# Side-chain replacements in a minibinder against a bacterial response regulatory domain

The target is a bacterial response regulatory domain-containing protein.

Target sequence: MNTALPILLIEDNPMDVDLTRRAFIRHNLAYPLEVLRDGQEALDFIAGRRAGEPVPSVILLDLKLPKVSGLDVLRAIRAHPDLGTVPVVVLTSSADDGDVHQAYKLGANSYILKSVDFEKFIDVARQIELYWTVLNTPGFSKRV

Starting minibinder sequence: SEPGFKYTKKELLAIAIAMIYVVIKFTGGKVDFDLPDLLKESEEAIEKDGTLEAVLEVFKKFLN

Predicted complex (target, then binder):
């Protein structure tokens, strides 16, 4: 039996969350989807983790969150002993260089500009140079 | 293969999942193709080629 680690989506827009849940269910996608709806929920999730809990396969993080900003959430993720190596894809609709720069300084693995034009989205992803903090290699403090 | 940053297989999978999420958002959930097939082909491209270009080609195939 192949047990996929969950996708963690940190997104406050209820319509986007609902569409994503429905799409995962409708299409029977193999990855469980866990959702956090604001920055405080994200901080509580991070603080409430127990040693040895499975980490997400990926964290999809919207920078514009209520209560606690996505940049503060990213900072908390990267400081966490287990979550700090999970790939984080930052989602933003802003071309604000400040937000992008801060996300990279905080160790975001990649970010994707939200776009209505998918061809432009592909070009932007290549131009932004998606990169990731290197995952813990086998033999270090890796957990399953 | 283009010069540039090398991605691990986990990173490529994370990118593919993020792109699926973006596709869902921008189509309003009205996807004309099979998302499990897109994910499966992306995973296969990651395993076989291990490049961002291979993942992007899978997405272009399904979206065109």
């Amino acid at each position: 039996m192949n047990t996929a680690l969950p996708i963690l989506l940190i997104e406050d827009n209820p319509m986007d969350v609902d569409l994503t849940r429905r799409a995962f269910i409708r299409h029977n996608l193999a990855y469980p989807l866990e959702v956090l709806r604001d920055g405080q929920e994200a901080l509580d999730f991070i603080a409430g983790r127990r040693a040895g809990e499975p980490v997400p396969s990926v964290i999809l993080l919207d920078l514009k969150l209520p209560k606690v900003s996505g940049l503060d959430v990213l900072r908390a993720i990267r400081a966490h002993p287990d979550l700090g190596t999970v790939p984080v894809v930052v989602l933003t609709s802003s071309a604000d260089d400040g937000d992008v720069h801060q996300a990279y300084k905080l160790g975001a693995n990649s970010y994707i500009l939200k776009s209505v034009d998918f061809e432009k989205f592909i070009d932007v992803a290549r131009q932004i140079e998606l990169y990731w903090t290197v995952l813990n290699t086998p033999g270090f403090s890796k957990r399953v | 293969s283009e010069p540039g940053f090398k991605y691990t297989k986990k990173e490529l999978l994370a990118i593919a999942i993020a792109m699926i999420y973006v596709v869902i958002k921008f189509t309003g959930g009205k996807v004309d193709f099979d998302l499990p097939d897109l994910l499966k082909e992306s995973e296969e491209a990651i395993e076989k080629d291990g490049t961002l270009e291979a993942v992007l080609e899978v997405f272009k195939k399904f979206l065109n």

All structures and binding outcomes described here are computed rather than measured.

(1) Our model suggests that A18I hinders recognition of the target, so the starting design is retained. Binder A18 lies in helix 1 and rests against V89, on a strand of the target. With isoleucine there, the binder cannot be placed reliably and no new contacts can be read. The branched side chain may need more room than this site allows.

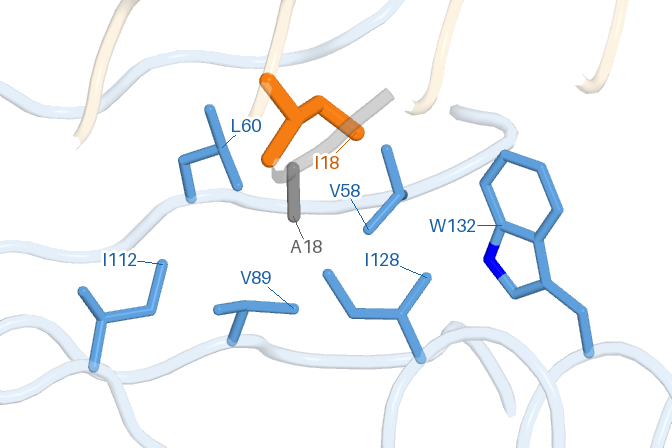
Binder replacement A18I, with the old side chain in gray, the new one in orange and target residues including V58, V89 and I112 in blue. The close-ups each come from a single predicted structure, whose polar contacts are dashed; the text goes by what most predictions agree on, which may be fewer bonds.

(2) With L63F, the modelled binder appears to bind the target about as tightly, and leucine stays. Binder L63, in helix 3, contacts target F118, while phenylalanine reaches both F118 and F121. The extra aromatic contact is chemically reasonable but brings no evident advantage.

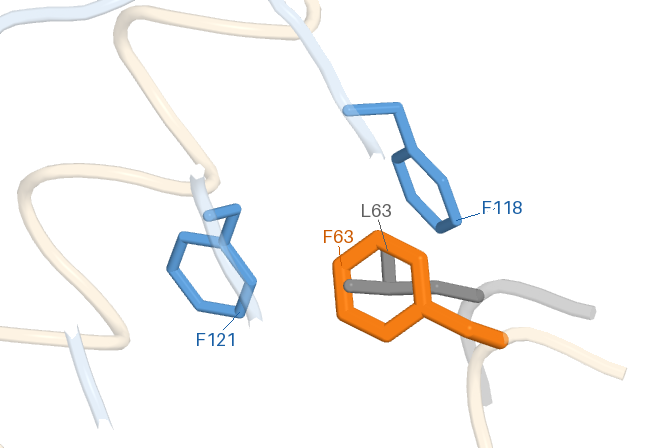
Binder replacement L63F beside target F118 and F121.

(3) A18N likely disfavors complex formation, according to the prediction, and is set aside. Alanine's contact with target V89 again gives way to a complex too uncertain to interpret. Since both a nonpolar and a polar replacement fare worse, their greater size is a plausible common cause, and asparagine may add the cost of burying an amide.

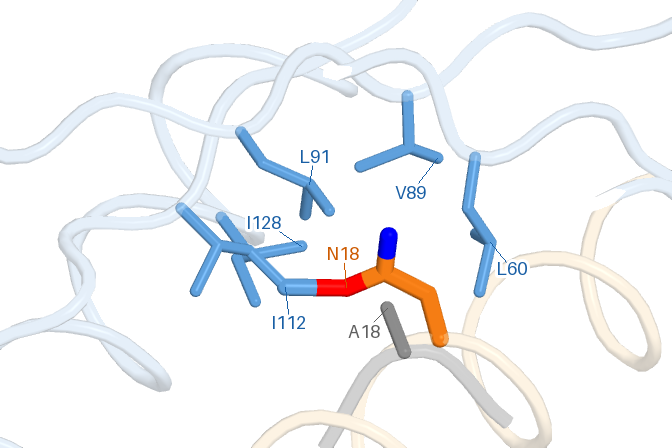
Binder replacement A18N with target L60, V89, L91 and I112.

(4) Our model suggests that E11Q has little effect on recognition of the target, and it is not carried forward. Binder E11, in helix 1, lies against target W132, whereas glutamine only grazes target N109. Elsewhere, the backbone of binder G29 gains a hydrogen bond to target R26. The negative charge at position 11 seems dispensable in this setting.

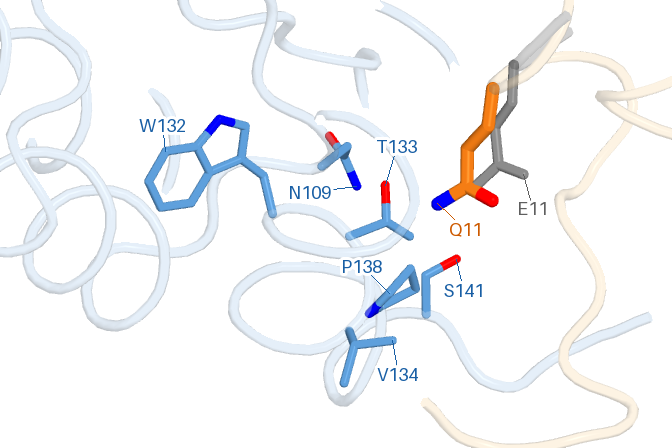
Binder replacement E11Q near target N109, W132 and T133.

(5) With Y21L, the binder is predicted to bind the target less tightly, so tyrosine remains. Binder Y21 extends from helix 1 to target L9, T20, L60 and L91 and forms a hydrogen bond with target E11. The leucine variant yields no dependable arrangement of the two chains. Leucine is shorter and has no hydroxyl, so it can probably reproduce neither the reach of the ring nor its polar interaction.

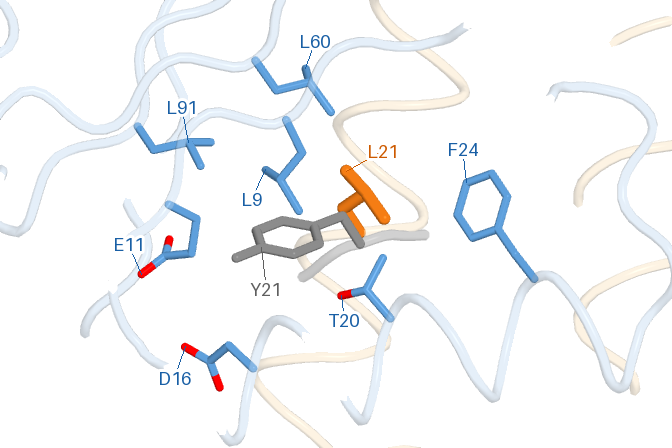
Binder replacement Y21L among target L9, E11, T20, L60 and L91.

(6) M19L is expected to leave complex formation essentially unaffected, and the starting design remains the best design so far. Both methionine and leucine at this helix 1 position meet target F121, although the binder shifts on the target. Either hydrophobic side chain seems adequate against the aromatic ring.

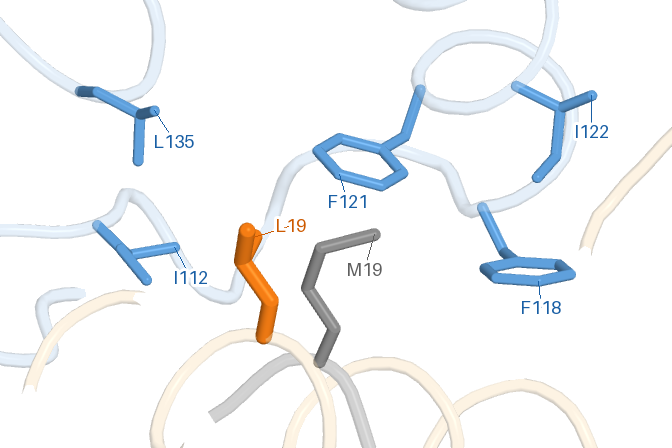
Binder replacement M19L with target I112, F118 and F121.

(7) Our model suggests that F26N greatly enhances recognition of the target, and this variant becomes the best design so far. Binder F26, in helix 1, leans on S115 in a target loop. Asparagine instead contacts target V116 and hydrogen bonds to its backbone, which suggests that a small amide suits this loop better than a large nonpolar ring. Other contacts change too and may contribute. Binder E11 and I15 leave target W132, the former hydrogen bonding to target N109 and the latter meeting target S110, while binder V22 loses contact with target F121.

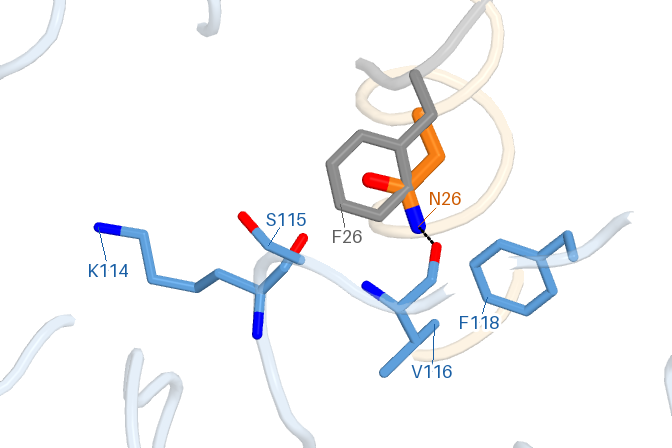
Binder replacement F26N beside target K114, S115, V116 and F118.

(8) With P36K added, the binder appears in the model to bind the target more tightly, and the replacement is kept alongside F26N. Binder P36, in helix 2, sits against target H27 and L29, whereas lysine only brushes these residues and N28. The binder repositions: its D34 and the backbone of its L35 gain hydrogen bonds to target H27, its I24 meets target T20, and its L63 parts from target F121. Because lysine itself contacts so little, the benefit may come from relieving proline's restriction on the backbone.

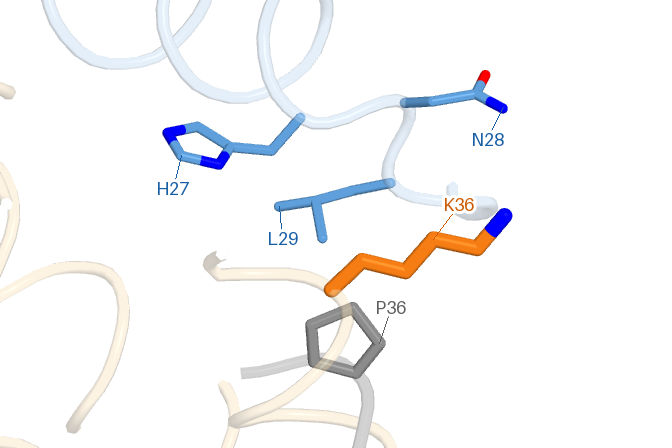
Binder replacement P36K near target H27, N28 and L29.

(9) I24Q is predicted to disfavor complex formation strongly and is discarded. Binder I24, in helix 1, fits against L19, T20, A23 and F24 of a target helix, and glutamine retains only A23. Elsewhere, binder L13 and L52 gain contacts with target Y31 and E129, respectively, and binder F59 loses target F118. The probable cause of the decline is that a polar amide covers this largely nonpolar patch poorly.

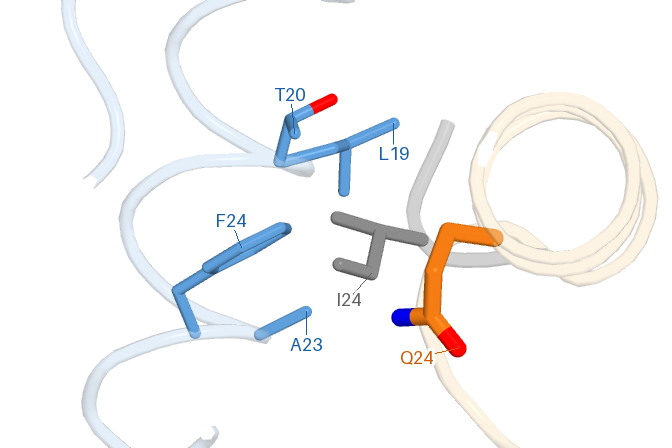
Binder replacement I24Q with target L19, T20, A23 and F24.

(10) Our model suggests that G28Y does not appreciably affect recognition of the target, so glycine is retained. This binder loop position makes only glancing contact with target L19, whether it holds glycine or tyrosine. The large ring seems to find no surface to bury.

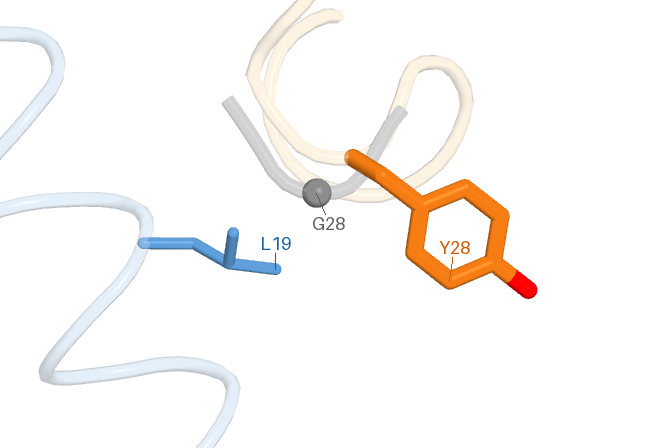
Binder replacement G28Y near target L19.

(11) With K25I, the binder is computed to bind the target more tightly, and the replacement joins F26N and P36K in the best design so far. Binder K25, in helix 1, contacts target D16 and forms a salt bridge with it. Isoleucine gives up the salt bridge but lies against both D16 and K114 of the target. Binder Y7, M19 and T27 gain contacts with target W132, A125 and F118, respectively, while binder F5 loses target E129 and binder F59 loses target F118. In the starting design the lysine is close to the like charge of target K114, so a neutral side chain may avoid repulsion as well as the cost of removing water from a charged group.

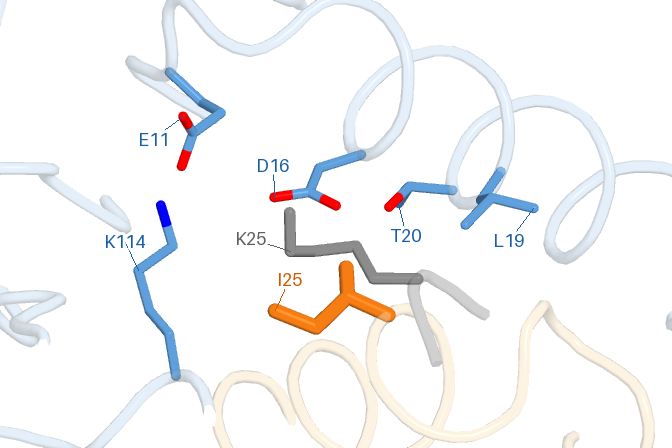
Binder replacement K25I with target E11, D16 and K114.

(12) I24Y likely disfavors formation of the modelled complex and is not adopted. Tyrosine keeps isoleucine's contacts with target L19 and A23 and reaches H27, but loses T20 and F24. Binder Y7 also separates from target W132. Glutamine at this position forfeits T20 and F24 as well, which suggests that the site favors a compact aliphatic side chain able to settle against them.

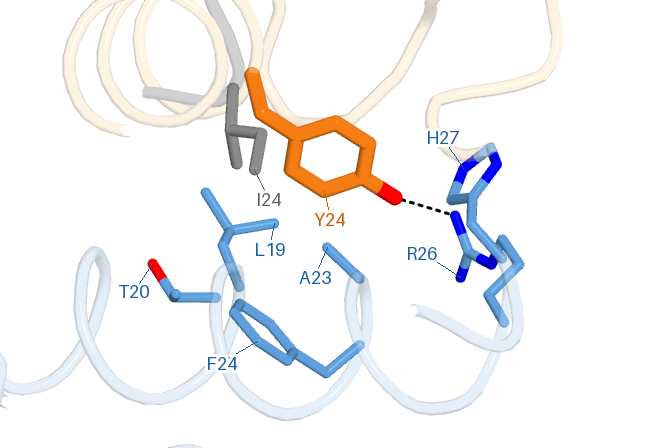
Binder replacement I24Y beside target L19, T20, A23, F24 and H27.

(13) Our model suggests that L35F leaves recognition of the target much as it is, and leucine stays. Either residue at this helix 2 position contacts target H27 and hydrogen bonds to it through the binder backbone. Phenylalanine adds target L29, while binder M19 loses target A125. A bond made by the backbone need not depend on the side chain, which may explain the tolerance.

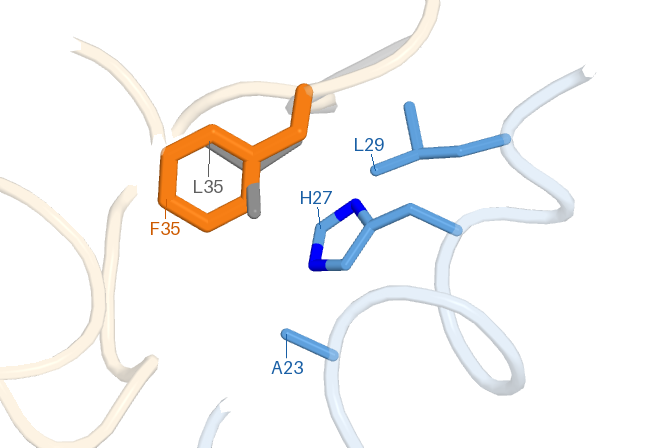
Binder replacement L35F with target A23, H27 and L29.

(14) With G29A, the binder is expected to bind the target about as tightly, and the best design so far is unchanged. Binder G29, in a loop, skims target H27, and alanine makes similarly faint contact with target L19, A23 and R26. Binder F5 and Y7 lose target W132, and binder M19 loses target A125, without an evident penalty. These contacts may therefore be secondary.

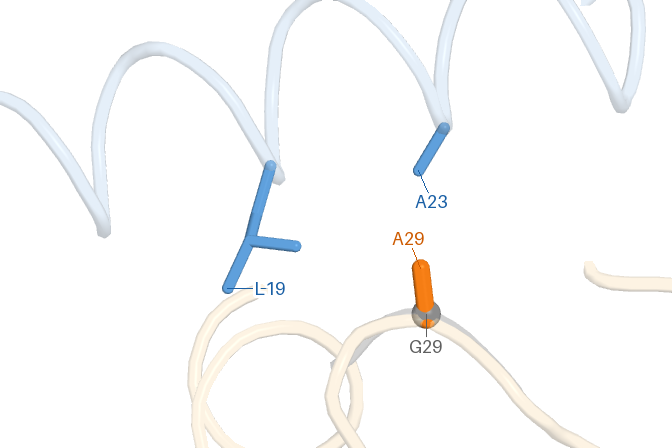
Binder replacement G29A near target L19 and A23.

(15) I17Q is predicted to disfavor complex formation, so isoleucine is retained. Binder I17, in helix 1, nestles against target I7, Y31 and V58. Glutamine keeps I7 and V58 and hydrogen bonds to target S57, but loses Y31. Binder A14 gains target P87, whereas binder F5, E11 and I15 lose their packing against target W132, N109 and S110, respectively. The new hydrogen bond apparently does not repay the placement of an amide among hydrophobic residues.

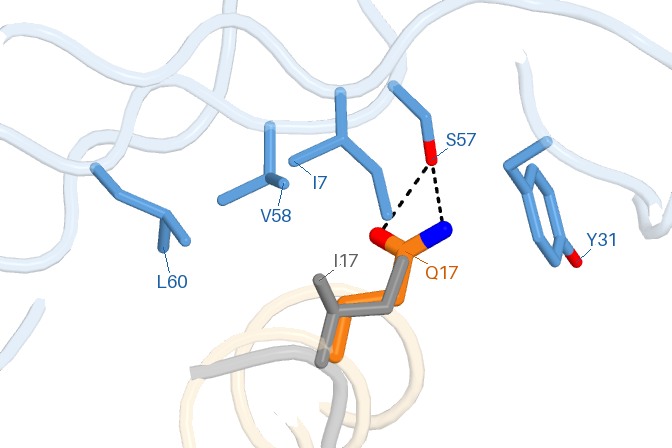
Binder replacement I17Q among target I7, Y31, S57 and V58.

(16) Our model suggests that K60S makes little difference to recognition of the target, and it is not kept. Binder K60, in helix 3, scarcely reaches target I122, while serine sits against it. A small polar side chain probably gains little from this nonpolar neighbor.

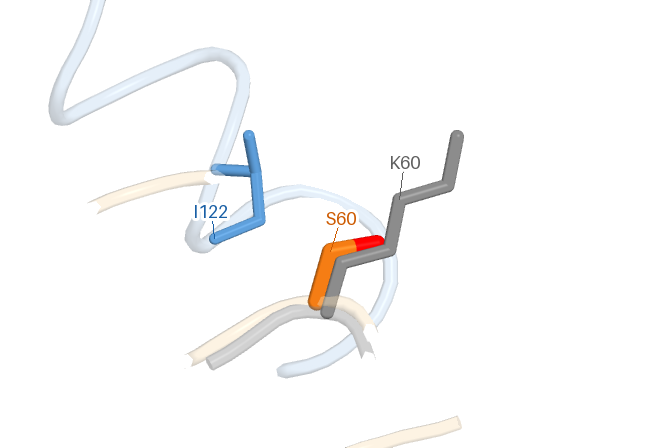
Binder replacement K60S beside target I122.

The best design overall carries F26N, P36K and K25I. It ranks far above the starting design in predicted binding, and its interface is modelled with confidence.

Final sequence: SEPGFKYTKKELLAIAIAMIYVVIINTGGKVDFDLKDLLKESEEAIEKDGTLEAVLEVFKKFLN

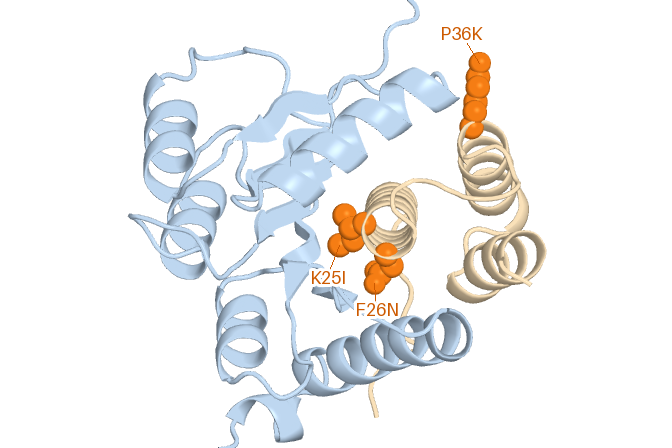
The whole final complex, with the target in pale blue, the binder in pale orange and the side chains that differ from the start as orange spheres.

The predictions favor a binder whose helix 1 presents a closely fitted, mostly hydrophobic face to this target. Binder position 17 suits an aliphatic side chain against target I7, Y31 and V58, and position 18 a small one against target V89 and I112. Position 21 favors tyrosine, which combines nonpolar contacts with a hydrogen bond to target E11, and position 24 favors isoleucine against target L19, T20, A23 and F24.

Beside that face, the predictions prefer isoleucine to lysine at binder position 25, despite the lost salt bridge. At position 26 they prefer a small amide that can bond to the backbone of the target loop, at V116 when first introduced and at K114 in the final design. In helix 2 they favor lysine over proline at position 36, with binder D34 and the L35 backbone hydrogen bonding to target H27. The replacements tried at binder positions 11, 19, 28, 29, 35, 60 and 63 make little predicted difference. The changes the predictions disfavor are added bulk at binder position 18, shortening tyrosine to leucine at 21, a polar amide at 17 or 24, and a large aromatic ring at 24.